Interviewer: What surface of the target does the binder cover?

Designer: A patch of strands and adjoining loops, mixing aromatic, polar and charged side chains, on a HicB-like antitoxin domain-containing protein from Companilactobacillus mishanensis. All structures and binding changes here come from a computer model judging predicted interfaces, not from measurement.

Interviewer: The target sequence is: MKAVYPVTMIKCDRDYSPYYINIPDFDFSFHAENIVDAMETARQNICKRIMKLNREGKVIPKSNSIIPTTYQSDIITLIDIDTDKYLNLPEKKRFKVMF

The starting nanobody is: QVQLQESGGGLVQAGGSLTLSCAVSGLTLRIIAMGWFRQAPGKEREFVAAINSLSGRTYYTDSVKGRFTISRDNAKNTVFLQMNSLKPEDTAVYYCAAMLPRDNPDLRRLGEYNYWGQGTQVTVSS

Structure prediction before any mutation:
Amino acid sequence: MKAVYPVTMIKCDRDYSPYYINIPDFDFSFHAENIVDAMETARQNICKRIMKLNREGKVIPKSNSIIPTTYQSDIITLIDIDTDKYLNLPEKKRFKVMF
Amino acid sequence: QVQLQESGGGLVQAGGSLTLSCAVSGLTLRIIAMGWFRQAPGKEREFVAAINSLSGRTYYTDSVKGRFTISRDNAKNTVFLQMNSLKPEDTAVYYCAAMLPRDNPDLRRLGEYNYWGQGTQVTVSS
Repeated sequence: MKAVYPVTMIKCDRDYSPYYINIPDFDFSFHAENIVDAMETARQNICKRIMKLNREGKVIPKSNSIIPTTYQSDIITLIDIDTDKYLNLPEKKRFKVMF
Repeated sequence: QVQLQESGGGLVQAGGSLTLSCAVSGLTLRIIAMGWFRQAPGKEREFVAAINSLSGRTYYTDSVKGRFTISRDNAKNTVFLQMNSLKPEDTAVYYCAAMLPRDNPDLRRLGEYNYWGQGTQVTVSS
């Protein structure tokens, strides 16, 4: 499944993981070290959530390329995802830092 | 320090309207959400409405849907609660709250808000 979703980012005043990312279509947010890490982490988490919704037979948020004028952030971008590419990644790579 | 100051409370007849406002000062940290909570005498503080400051998405408790509207003025860091069709059960002290960045926030949850105003009294007469 291929889709796009808007994400918002703000830079917080802190030394570690200073970017705060919000993904409105999935009501999900996290901190990241830099913009590249933020984009990749967003892609992985969107794919993970889509696959969970699919397993549970729940409605998946439709692909959304619209950025409403109400968004207020330092960075607003579209993130493309491909769940088939996510499924082909080794499981250890996706969860290496777990413990 | 971030400070929140509510205004616009007062006495109003049932069926009437009020607009509450909440001014935020001390802008050193980015806030991600603003909320309104209320506390009637002898009851616990309950969620009324919230707005995601980044996306503008709004949330309401069921008893106020269609009657209350939360909005913000981005230029002035001010949040509003337009209250229409007021009922006696809306009588309470109304509190404004602000949330700092946190992972997977629940904007309805009182315990996730970091800053609180002093409250403004709303009294709806029958």

With residues numbered sequentially along each chain, what does the first change, Asn52Val in the binder's CDR2 loop, do?

Designer: It scores below the start. Valine removes a polar amide, but neither design docks reliably, so contacts cannot explain the drop.

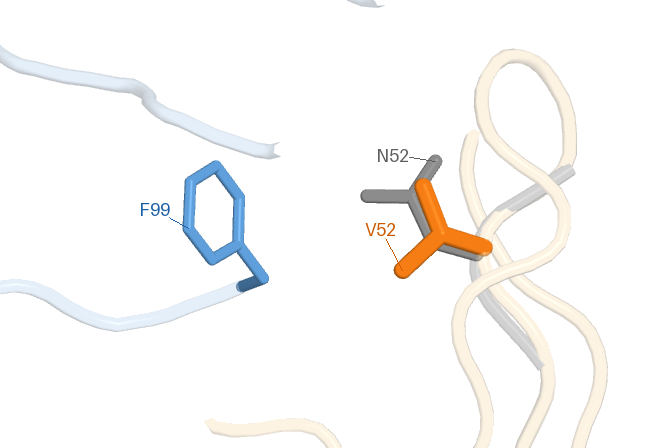
Asn52Val near target Phe99, with the old binder overlaid on the new pose, the old side chain gray, the new orange and the target blue. Each close-up shows one of several predicted models, with close polar atoms joined by dashes; the discussion ignores those that don't recur across predictions.

Interviewer: What about Ile32Leu+Ser55Arg?

Designer: The pair is predicted to bind worse. It reshapes a CDR1 side chain and adds positive charge to CDR2, with the placement still uncertain.

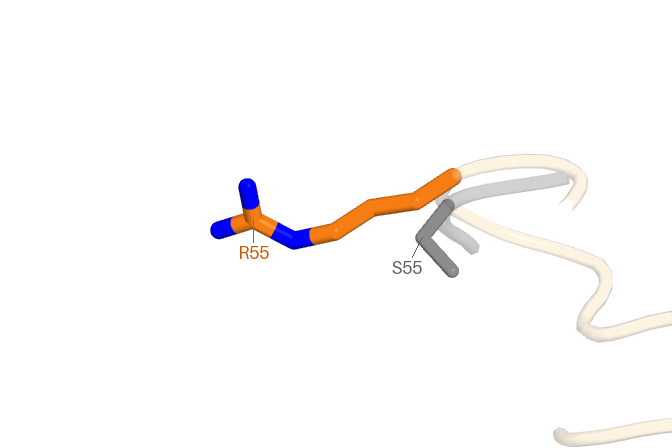
Ser55Arg, with the old binder overlaid on the new pose and no target residue close enough to draw.

Interviewer: And Ser55Lys+Asn104Ser?

Designer: This also scores below the start. Position 55 again turns positive and a CDR3 side chain shrinks, but there is no trustworthy interface to interpret.

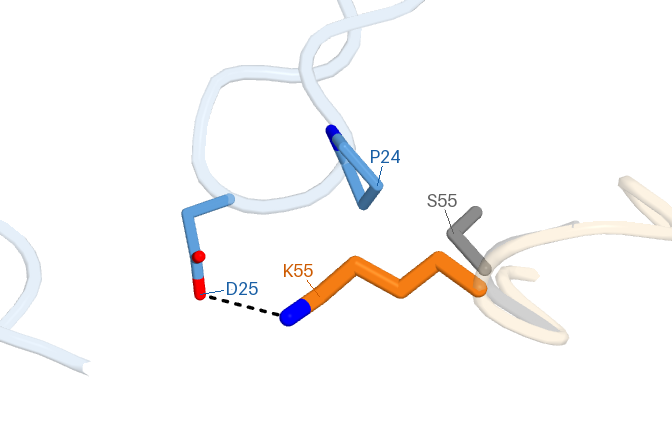
Ser55Lys near target Pro24 and Asp25, with the old binder overlaid on the new pose.

Interviewer: Leu54Glu?

Designer: Swapping this hydrophobic CDR2 residue for an acid is predicted to impair binding. The docking remains unresolved.

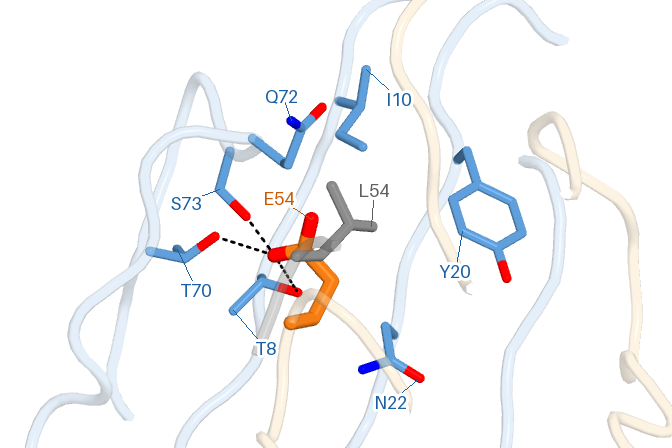
Leu54Glu with nearby target residues, including Ile10, Tyr20 and Asn22.

Interviewer: Tyr59Trp?

Designer: It scores about level with the start. A larger CDR2 ring does not settle the pose, and the start remains the running best.

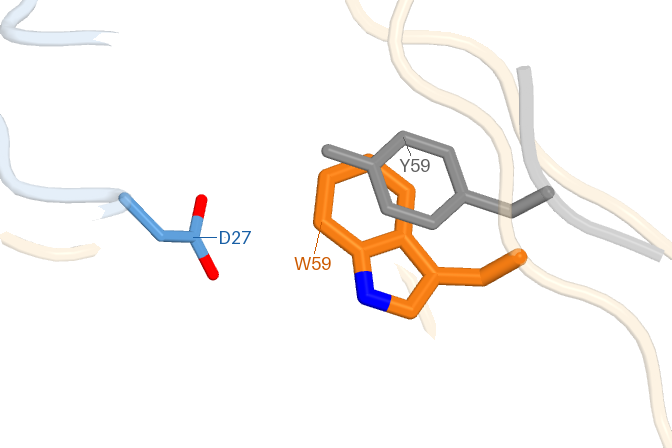
Tyr59Trp beside target Asp27.

Interviewer: What does Ser55Asp do?

Designer: It is predicted to bind far more tightly and becomes the running best. A definite pose emerges, with Asp55 hydrogen-bonding to target Asn22 and resting against target Pro24 and Pro68. A short hydrogen-bond acceptor plausibly suits the amide of that asparagine.

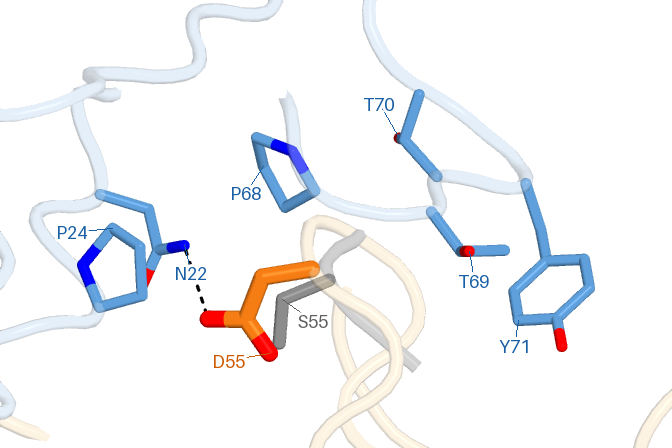
Ser55Asp among target residues including Asn22, Pro24 and Pro68.

Interviewer: Next, Leu100Val in CDR3?

Designer: Predicted binding is essentially unchanged, so it is not kept. Neither side chain makes lasting contact with the target.

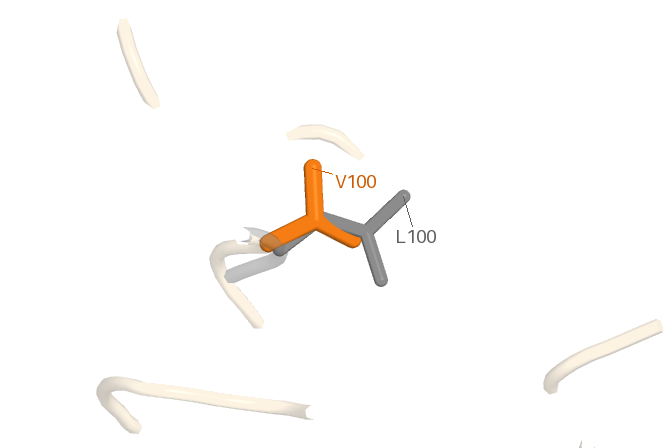
Leu100Val, with no target residue close enough to draw.

Interviewer: Ser53Asn+Asp55Arg?

Designer: That scores far below the running best. Ser53 had a backbone hydrogen bond with target Gln72, and Asp55 its bond to target Asn22; now the pose becomes unreliable. Replacing a short acid with a long base is a likely cause, though Asn53 may contribute.

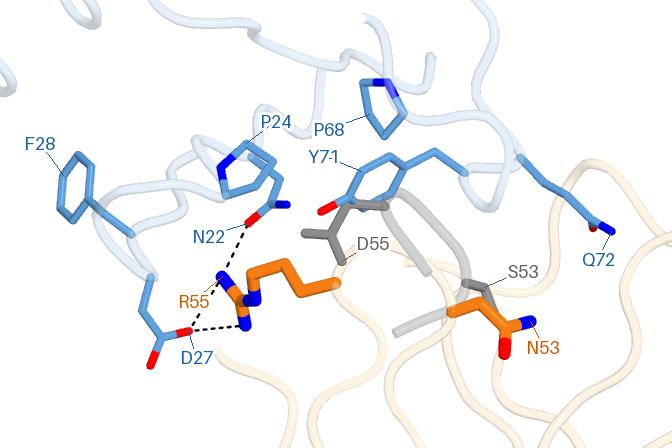
Ser53Asn+Asp55Arg near target Asn22, Pro24 and Gln72.

Interviewer: Leu29Gly+Tyr59Lys?

Designer: The pair is predicted to improve binding and is carried forward. Tyr59 only grazed target Asp27, whereas Lys59 forms a salt bridge with it. Position 29, in CDR1, stays off the target. Elsewhere, binder Leu54 and Asn74 gain contact with target Gln72, while binder Arg30 and Arg57 lose hydrogen bonds to the target backbone and Asn104 leaves target Phe28. Charge pairing may explain the gain, but the changes are not separated.

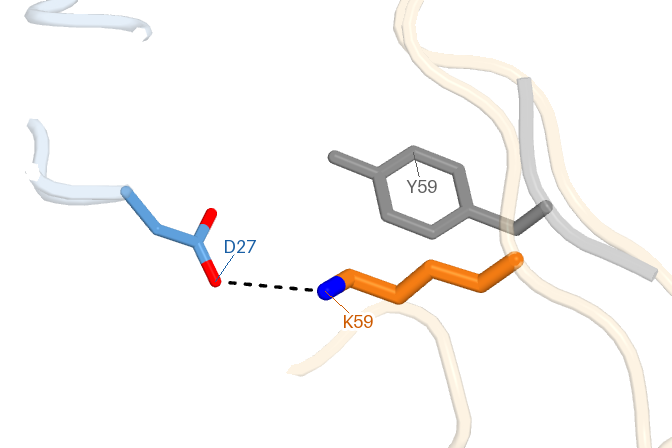
Tyr59Lys beside target Asp27.

Interviewer: How does Asp55Thr+Arg57Asn fare?

Designer: It is predicted to bind much more weakly. Thr55 keeps the contacts with target Pro24, Thr70 and Tyr71 but loses the hydrogen bond to target Asn22. In CDR2, Arg57 lay against target Pro24 and salt-bridged target Asp27; Asn57 merely brushes the proline. Both polar losses probably matter, despite new contacts from binder Asn104.

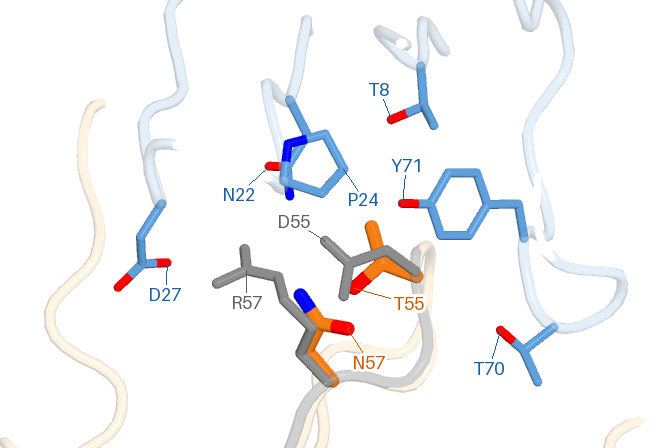
Asp55Thr+Arg57Asn near target Asn22, Pro24 and Asp27.

Interviewer: And Arg57Leu alone?

Designer: It scores below the running best. Leucine still sits against target Pro24 but cannot pair with target Asp27, and binder Leu54 and Asn104 also lose contacts. Hydrophobic bulk apparently cannot replace the charge.

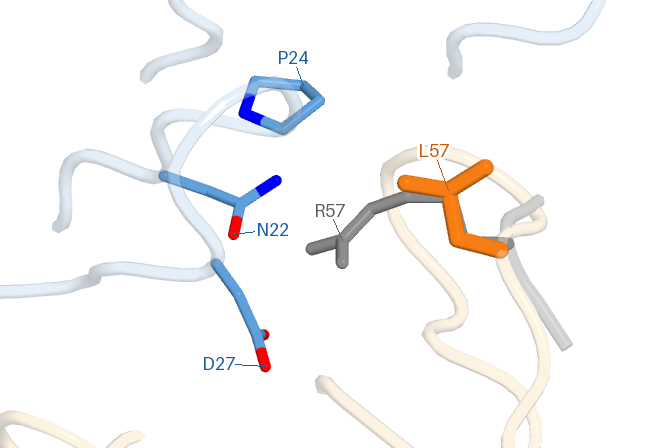
Arg57Leu facing target Asn22, Pro24 and Asp27.

Interviewer: Arg30Lys+Asn52Leu?

Designer: Together they are predicted to impair binding severely, leaving no dependable pose. In CDR1, Arg30 lay along target Ile10 and salt-bridged target Asp74, while Asn52 only skimmed target Asn22. Lysine keeps the charge, so arginine's shape or the polarity at 52 could be what is missed.

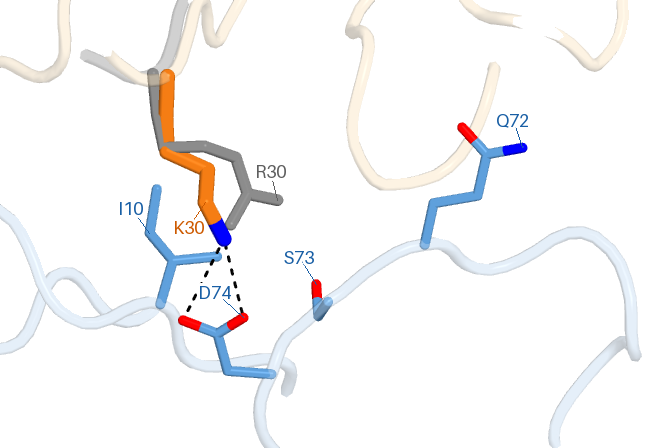
Arg30Lys near target Ile10, Gln72 and Asp74.

Interviewer: Arg57His+Pro105Ser?

Designer: This variant is predicted to bind worse. Histidine, shorter and mostly neutral, retains target Pro24 but loses the salt bridge to target Asp27. In CDR3, Ser105 gains a backbone hydrogen bond to target Ser29, which proline hardly reached, and contacts around target residues 70 to 73 rearrange. The missing bridge echoes the leucine result.

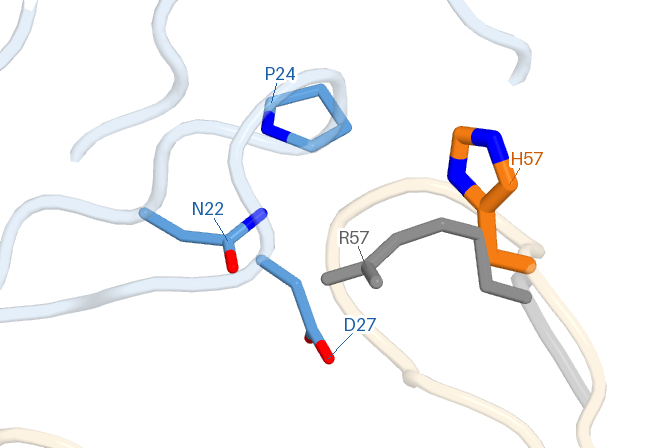
Arg57His facing target Asn22, Pro24 and Asp27.

Interviewer: Lys59Pro+Arg102Lys?

Designer: It scores below the running best. Proline gives up the salt bridge to target Asp27, while Lys102 in CDR3 keeps arginine's backbone hydrogen bond to target Tyr20. Binder Leu54 and Asp55 lose backbone bonds too, although Arg30 gains some. Proline may distort CDR2, but its effect is not isolated.

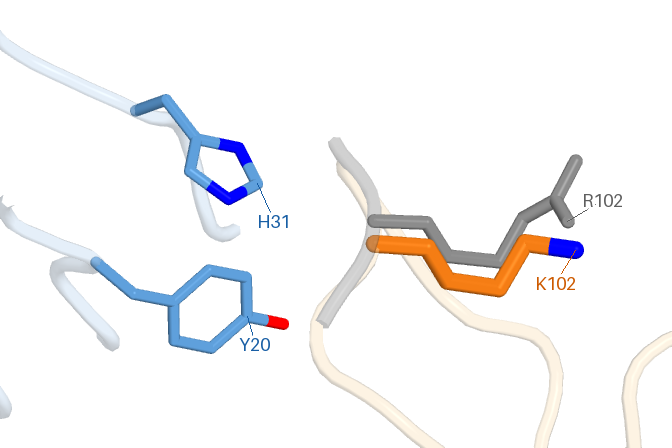
Arg102Lys near target Tyr20 and His31.

Interviewer: What about Leu100Val+Arg102Leu?

Designer: This is predicted to bind better and becomes the running best. Val100 stays off the target, and Leu102 preserves the backbone bond to target Tyr20, which needs no charged side chain. Binder Arg30 regains its bond to the backbone of target Lys11, Arg57 bonds to target Asn22, and Asn104 returns to target Phe28. Leu100Val alone was neutral, hinting that Leu102 matters more, though that was in an earlier design.

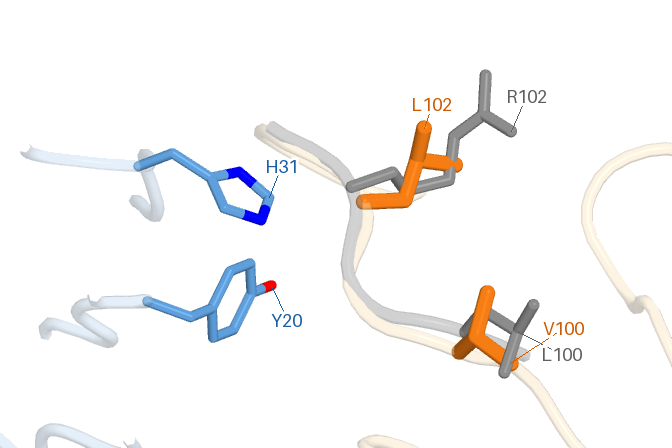
Leu100Val+Arg102Leu, with target Tyr20 and His31.

Interviewer: Leu54Val+Pro101Tyr?

Designer: The pair scores far below the running best, and the docking turns uncertain. Leu54 nestled among target Ile10, Tyr20 and Asn22, and Pro101 in CDR3 against target Cys12 and Tyr20. Valine may be too short, or tyrosine too bulky, for this snug region.

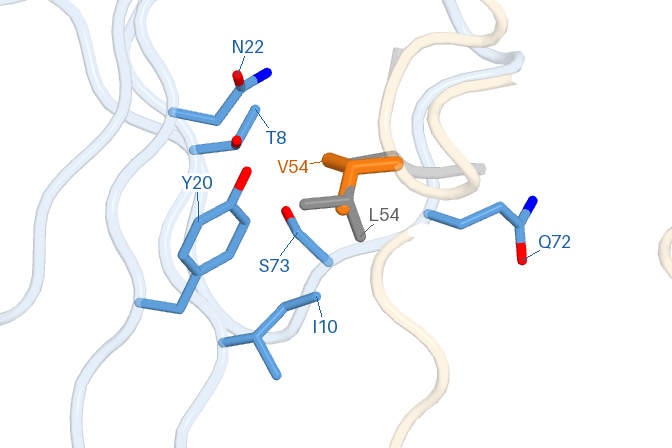
Leu54Val near target Ile10, Tyr20 and Asn22.

Interviewer: Asn52Ser+Arg57Trp?

Designer: It is predicted to bind far more weakly, without a reliable pose. Asn52 had little contact, but Arg57 engaged target Asn22, Pro24 and Asp27. Tryptophan cannot supply the salt bridge, a likely cost, though Ser52 may share the blame.

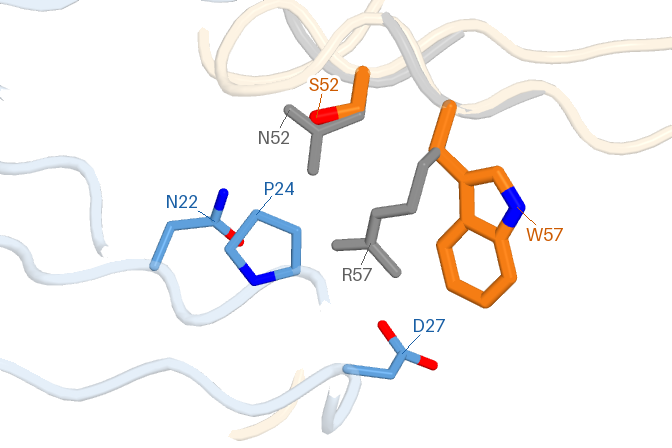
Asn52Ser+Arg57Trp overlaid on the earlier design's pose, near target Asn22, Pro24 and Asp27.

Interviewer: Which design comes out best overall?

Designer: The one carrying Leu29Gly+Ser55Asp+Tyr59Lys+Leu100Val+Arg102Leu. It scores far above the start, and its predicted interface is well defined.

Its sequence is: QVQLQESGGGLVQAGGSLTLSCAVSGLTGRIIAMGWFRQAPGKEREFVAAINSLDGRTKYTDSVKGRFTISRDNAKNTVFLQMNSLKPEDTAVYYCAAMVPLDNPDLRRLGEYNYWGQGTQVTVSS

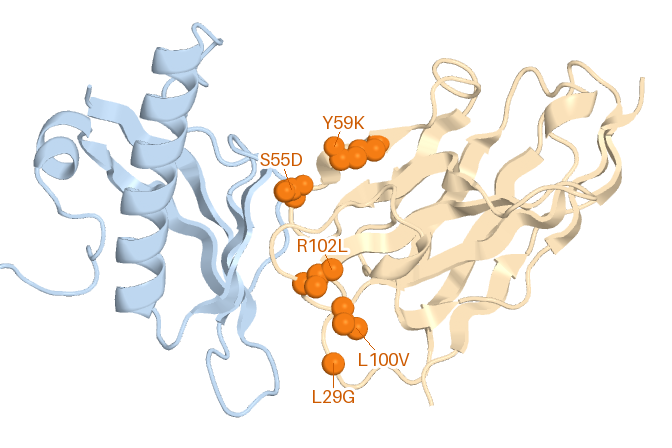
The final complex, with the target pale blue, the binder pale orange and side chains that differ from the start as orange spheres.

Interviewer: So what does this target want from a binder?

Designer: The predictions favor aspartate at binder position 55, bonding to target Asn22, and arginine at 57, pairing with target Asp27. Single changes support both. Lysine at 59 belongs to a favored step, though its salt bridge is not evident in the final model.

Around target Ile10 and Tyr20, they favor keeping the binder's hydrophobic Leu54, Ile32 and Pro101, with Arg30 reaching target Asp74, although that evidence comes largely from paired changes. In CDR3, position 102 bonds through its backbone and accepts leucine. Binder Asp103 engages target Phe30 and His31, and Asn104 lies on target Phe28 while hydrogen-bonding to target Ser29.

The modelled results argue against long positive side chains at 55, losing the charge at 57, an acid at 54 and proline at 59. Every step replacing Asn52 also scores lower, which its slight contact does not explain.